Q: The target is a YqaJ viral recombinase domain-containing protein from Bacilli.

Target sequence: MSRNDVTRSLSDLVRKKLTNNCTFWAEEVELDFGKARIDFVGFKPFNIMQNGMNAAAIDKGTFSFYEVKSCMADFNSGHGKTFLGDENYLVCERSLAEELYQKGLLPNGVKVLVPNKARTGLIVAFDTSGSFGTWSRRTKSSSELLWNMISARVSNKVETVVCELLEPANES

Starting minibinder: SAELRALQAELSRLADELRQLLFIREMHRIFSSDPNPDDTPYGRYLNAEIAATLAKIQAVEDRIAEARRQ

Co-folded model of the target and the binder:
Amino acid sequence: MSRNDVTRSLSDLVRKKLTNNCTFWAEEVELDFGKARIDFVGFKPFNIMQNGMNAAAIDKGTFSFYEVKSCMADFNSGHGKTFLGDENYLVCERSLAEELYQKGLLPNGVKVLVPNKARTGLIVAFDTSGSFGTWSRRTKSSSELLWNMISARVSNKVETVVCELLEPANES
Amino acid sequence: SAELRALQAELSRLADELRQLLFIREMHRIFSSDPNPDDTPYGRYLNAEIAATLAKIQAVEDRIAEARRQ
């Protein structure tokens, strides 16, 4: 399976997880004026069953950050390691997760998700999110994150509608 | 050609209009207290405007495709 095929396969599993577990999610979410790009961000508002959707539900909501890494070279590139969400996930194949573990390269403050054997879902292979004395607290406000998530979803939709305007159609 | 560039400029303008409408619709869906935000007067208005904009985009894309074949 090529690097692109691995990324697509892992990303599809992330999309499935987000669809099942989050009220709202987006991919390719830019932060810091494009200086950082998060592969996937999910949002769960706080306590909406009891209180409905309101500002408090948004302010107290949970933002989950996901970074997909297809191989060691991808991991070593230094991109996509911004784990500043309320929950932070590294998504990769089990073999890469085990290599990172053996080499002592697992990031702090994350859960490492790998496909199950059937490749129908993601399971936790390693968990560094609760380890000792290192605290990662979300620094971006809910309003900033939601704004950027909406912008990413809108840009993706607009691109889908108009992205082929500059390419010739296949006429045969 | 000047026609193709004009069509592409119009498509860019329509894409920006679509972006603005879609952004507003996402905001409406997130912040509305109605359990069916799309099935409110405002939601129906937004969806009608989006549909009209998409129709205009399709028409421009058809003209671009025709211009490229010539």

All structures and outcomes here are predicted, not measured, so real binding may differ. What happens when the binder takes R19Q, I30V, L54E and R68F?

A: This mutant ranks lower, so the starting design remains the baseline. There, R19 lies against target V154 and V158 and hydrogen-bonds to S155, I30 touches target F24 and I150, L54 grazes target V161, and R68 hydrogen-bonds to the target backbone at L166 and E167. The mutant cannot be placed reliably, and no single swap can be blamed.

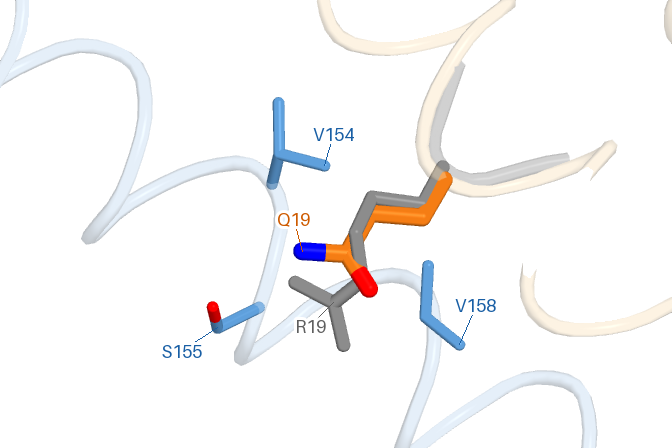
Binder swap R19Q, with the old side chain in gray, the new in orange, and target V154, S155 and V158 in blue. Each close-up shows one of several predicted models, with close polar atoms joined by dashes; the text counts only contacts that most of the models share.

Q: What does L22F do alone?

A: It is predicted to destabilize the complex and is not kept. The ring retains leucine's contacts with target V154 and K157 and adds V158, while binder E61 reaches target L166. However, binder L11 loses target V162, binder L18 loses target V158, and binder R68 loses its hydrogen bond to target L166. The extra bulk may disturb how the helix sits.

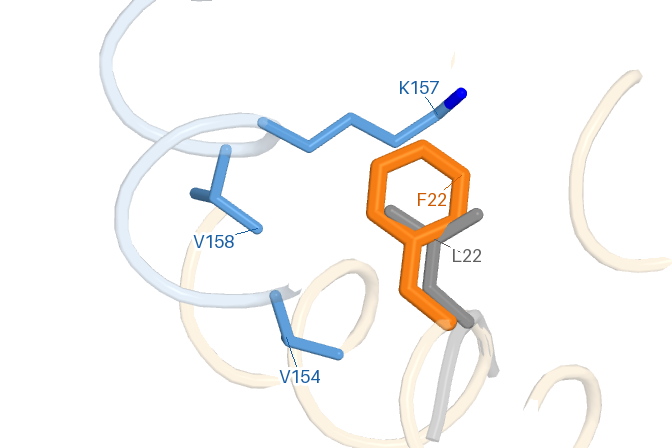
Binder swap L22F with target V154, K157 and V158.

Q: How about L22Y, F23Y, L54Y and R68L?

A: That mutant is a far poorer predicted binder, with no dependable placement. In the baseline, L22 rests on target V154 and K157, and F23 on target W147, I150, S151 and V154. Hydroxyls may be costly to bury there, and leucine cannot make R68's side-chain hydrogen bonds, but these effects cannot be separated.

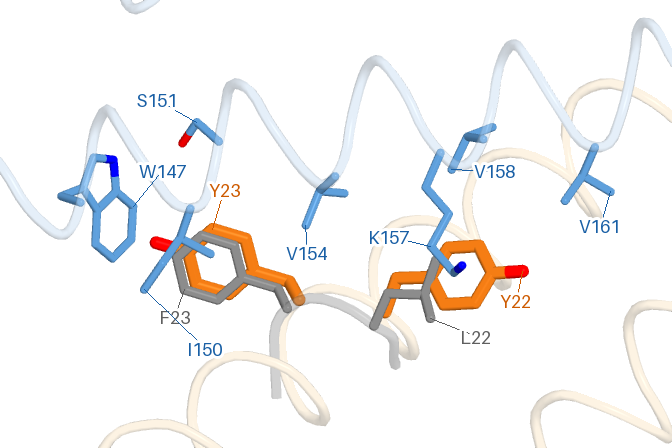
Binder swaps F23Y and L22Y with target residues including W147, I150, V154 and K157.

Q: And R19Y?

A: The modelled interface improves, and this becomes the baseline. Like arginine, tyrosine covers target V154 and V158, but it hydrogen-bonds to S151 instead of S155. A ring plausibly suits those valines better than a flexible, charged chain.

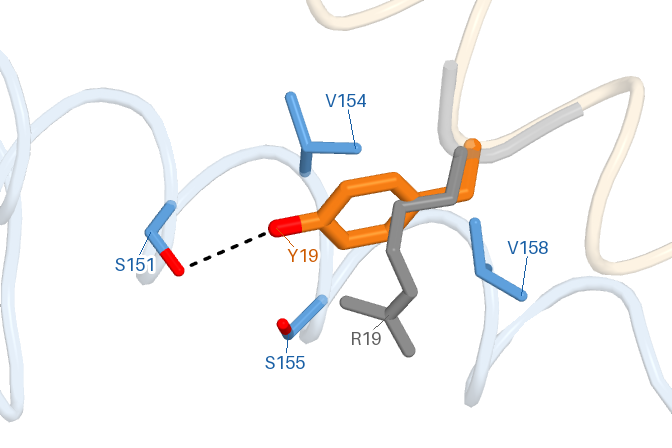
Binder swap R19Y with target S151, V154, S155 and V158.

Q: What comes of R5A, Y19R, R25K and E61Q together?

A: They rank lower, so Y19 stays. The binder sits differently, with R19 against target V158 and V162 and forming a salt bridge to E159. Binder positions 5 and 25 have no consistent contact before or after, and position 61 only skims the target in both. Losing the ring probably contributes, given the single swap at 19.

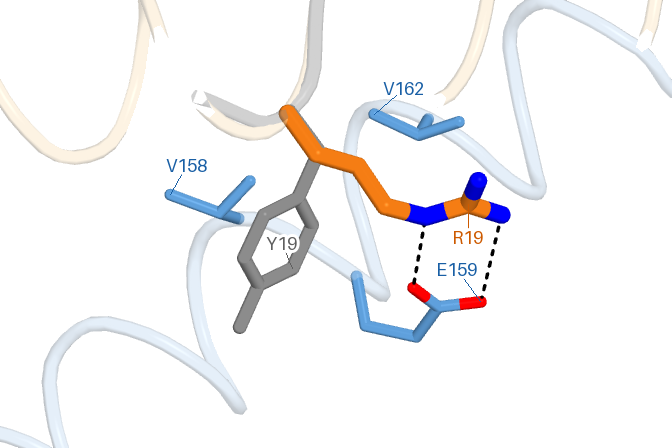
Binder swap Y19R with target V158, E159 and V162, the old binder overlaid on the new pose.

Q: What about Y19F?

A: It is predicted to be tolerated, ranking about level, and the baseline keeps tyrosine. Phenylalanine gives up the hydrogen bond to target S151 but lies against V154, S155 and V158. This suggests that the ring matters more than the hydroxyl.

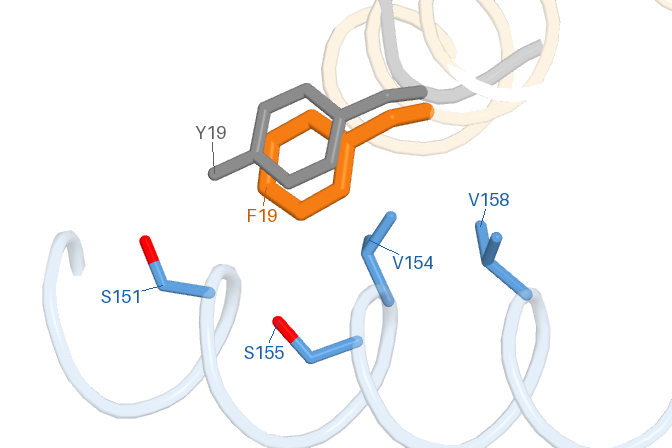
Binder swap Y19F with target S151, V154, S155 and V158.

Q: How does L54E fare by itself?

A: It is predicted to be advantageous and is carried forward. In the baseline, L54 on the binder's second helix rests against target V161, whereas glutamate only brushes V161 and K157. The contacts do not explain the gain. Attraction to that lysine is possible, though no salt bridge appears. This swap was also in the first mutant, so a losing combination can hide a useful change.

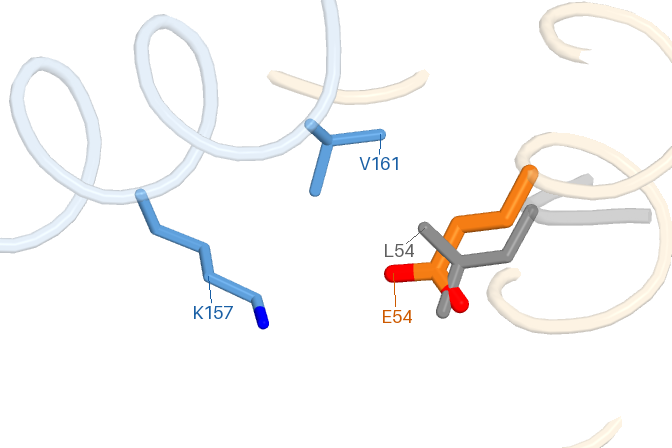
Binder swap L54E with target K157 and V161.

Q: What happens with S12Q, L18F, M27Q and S32A?

A: The mutant ranks higher, and all four swaps join the baseline. Q12 reaches target L166, where serine had no lasting contact. F18 keeps leucine's contacts with target V158 and V161 and adds K157. M27 lay against target I150, but Q27 only grazes it and W147, and loop position 32 loses a faint touch on target M53. Elsewhere, binder E26 settles against target R153, and binder Y19 loses contact with target S155. Broader coverage by the first helix may help, but no swap is isolated.

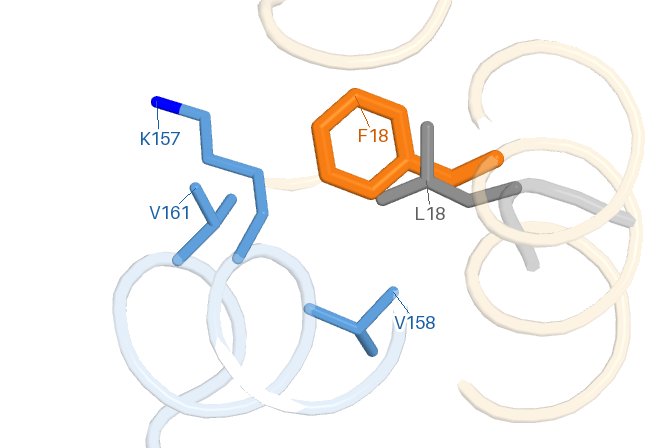
Binder swap L18F with target K157, V158 and V161.

Q: And Q12A, Y19R, E26F and E54L?

A: These are predicted to be severely damaging, and no trustworthy bound structure emerges. The mutant undoes the favorable swaps at 19 and 54 and trims the side chain that reached target L166. It also removes the charge behind E26's salt bridge to target R153. Any of these could contribute.

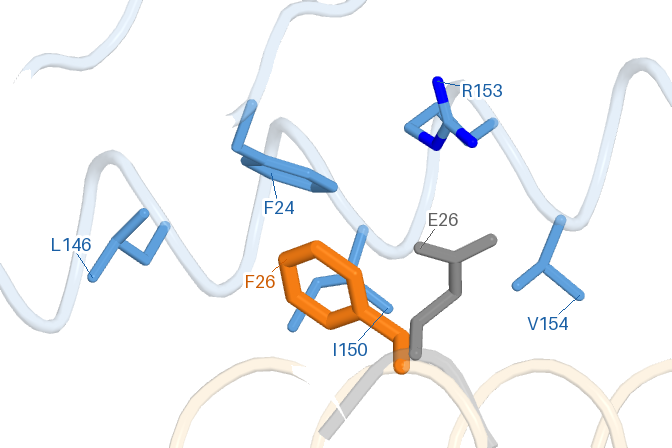
Binder swap E26F, overlaid on the baseline pose, with target residues including I150, R153 and V154.

Q: How do Q12V, F23W, A32L and I64Q compare with the baseline?

A: They rank far lower, leaving the binder's position uncertain. In the baseline, Q12 meets target L166, F23 covers the patch around target W147 and I150, I64 leans on target E164, and A32 has no regular partner. Crowding at 23 or added polarity at 64 might matter, but this mutant cannot tell them apart.

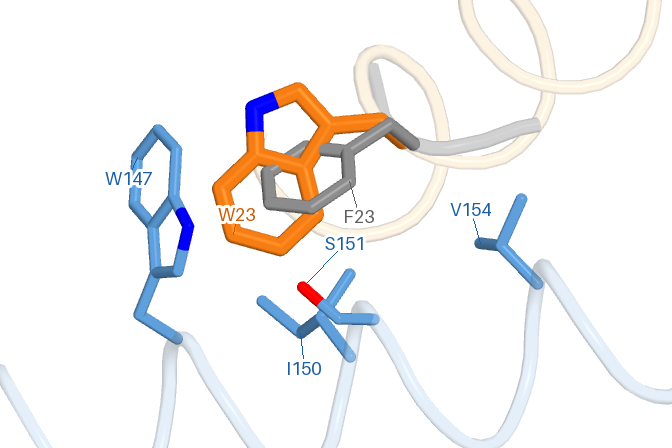
Binder swap F23W, overlaid on the baseline pose, with target W147, I150, S151 and V154.

Q: What about L11M, L22P, F31D and R68E?

A: Together they are predicted to destabilize the complex greatly, and no clear arrangement is found. Proline may disrupt the first helix, and aspartate puts a charge where F31 meets target I58 and L146. R68E turns a salt bridge with target E164 into possible repulsion, while L11M alters a contact with target V162, E164 and L166. Each swap's share is unknown.

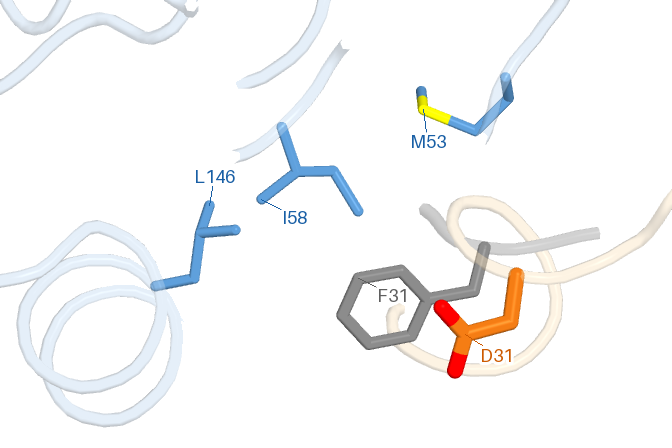
Binder swap F31D, overlaid on the baseline pose, with target M53, I58 and L146.

Q: What does D16V do?

A: The modelled interface deteriorates, so D16 stays. Neither side chain at this first-helix position holds a contact with the target. Binder E26 no longer nestles against target R153, but the contacts offer no direct explanation.

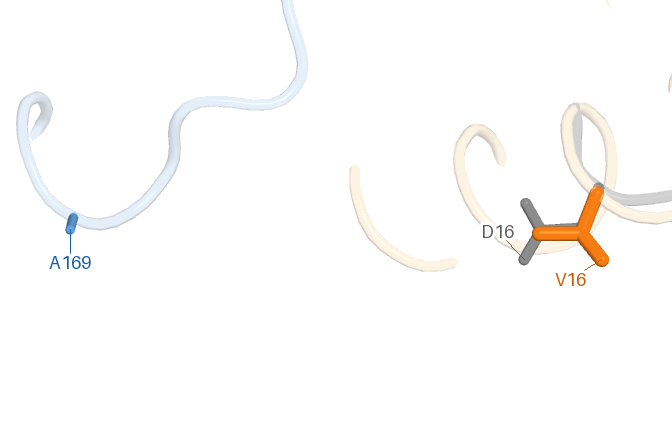
Binder swap D16V with target A169.

Q: And L11N?

A: It makes a far poorer predicted binder, one that cannot be positioned with confidence. L11 lies against target V162, E164 and L166. Asparagine is similar in size but polar, so hydrophobic character seems important here, for the contact or for the binder's own helix.

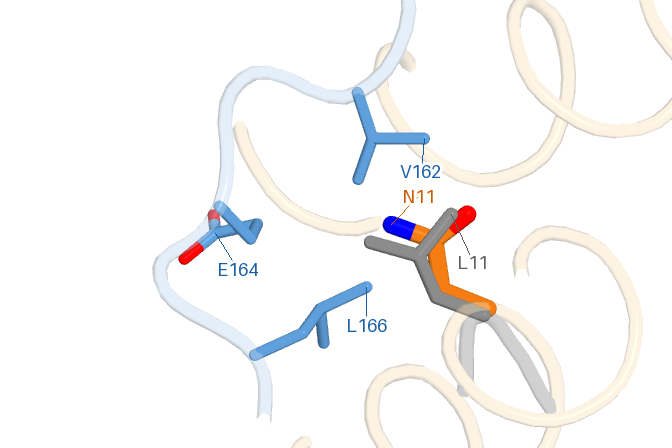
Binder swap L11N, overlaid on the baseline pose, with target V162, E164 and L166.

Q: How does F31H fare?

A: It is predicted to be highly damaging, with no reliable complex. F31, at the end of the first helix, rests on target I58 and L146. Histidine keeps a ring but is smaller and more polar, probably a poor match for those aliphatic side chains.

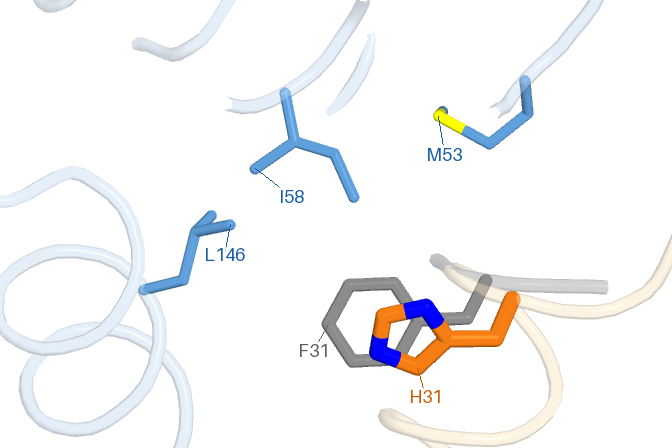
Binder swap F31H, overlaid on the baseline pose, with target M53, I58 and L146.

Q: What about F23W alone?

A: This mutant ranks lower, and the baseline stands. Tryptophan touches target W147, I150, S151 and V154 just as phenylalanine does, but binder F31 loses target L146. The larger ring may nudge the helix end away. The drop is smaller than for the earlier mutant containing F23W, suggesting that its other swaps added harm.

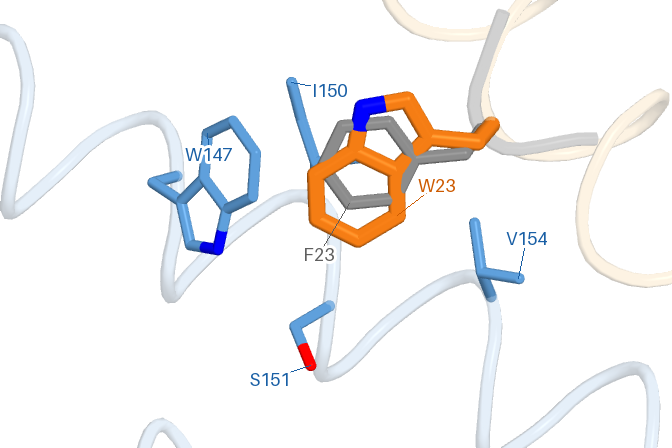
Binder swap F23W with target W147, I150, S151 and V154.

Q: Which design comes out best overall?

A: The one carrying S12Q, L18F, R19Y, M27Q, S32A and L54E. It ranks far higher than the start, and its interface is confidently predicted.

Its sequence: SAELRALQAELQRLADEFYQLLFIREQHRIFASDPNPDDTPYGRYLNAEIAATEAKIQAVEDRIAEARRQ

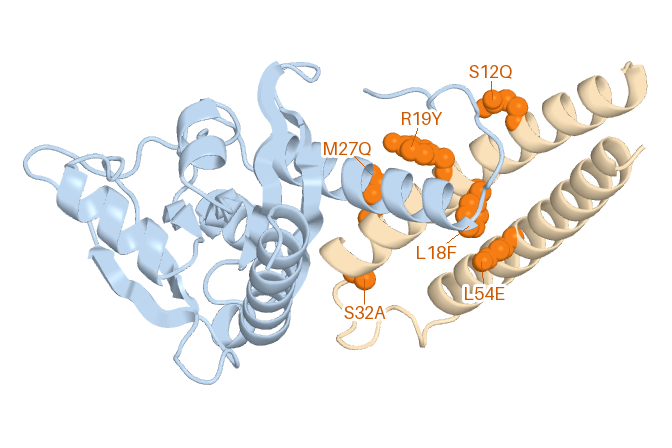
The whole final complex, with the target in pale blue, the binder in pale orange, and side chains that differ from the start as orange spheres.

Q: What does this target want from a binder?

A: The predictions favor a largely hydrophobic first-helix face running along the target from L146 to V162. Binder L11 meets target V162 and L166 at one end, and binder I30 and F31 cover target F24, I58, L146 and I150 at the other. Between them, the favored binder residues are leucine at 22, phenylalanine at 23, and tyrosine or phenylalanine at 19, over target V154 and V158. Binder Q12 and F18 extend the contact, though they are supported only as part of a group.

Glutamate is favored over leucine at binder position 54. The best model also has salt bridges from binder E26 to target R153 and from binder R68 to target E164, plus hydrogen bonds from binder E61 to the target backbone at C163 and E164. None of those three residues is changed on its own.

In the binder, the predictions argue against polar replacements at 11 and 31, bulkier side chains at 22 and 23, arginine at 19 and valine at 16.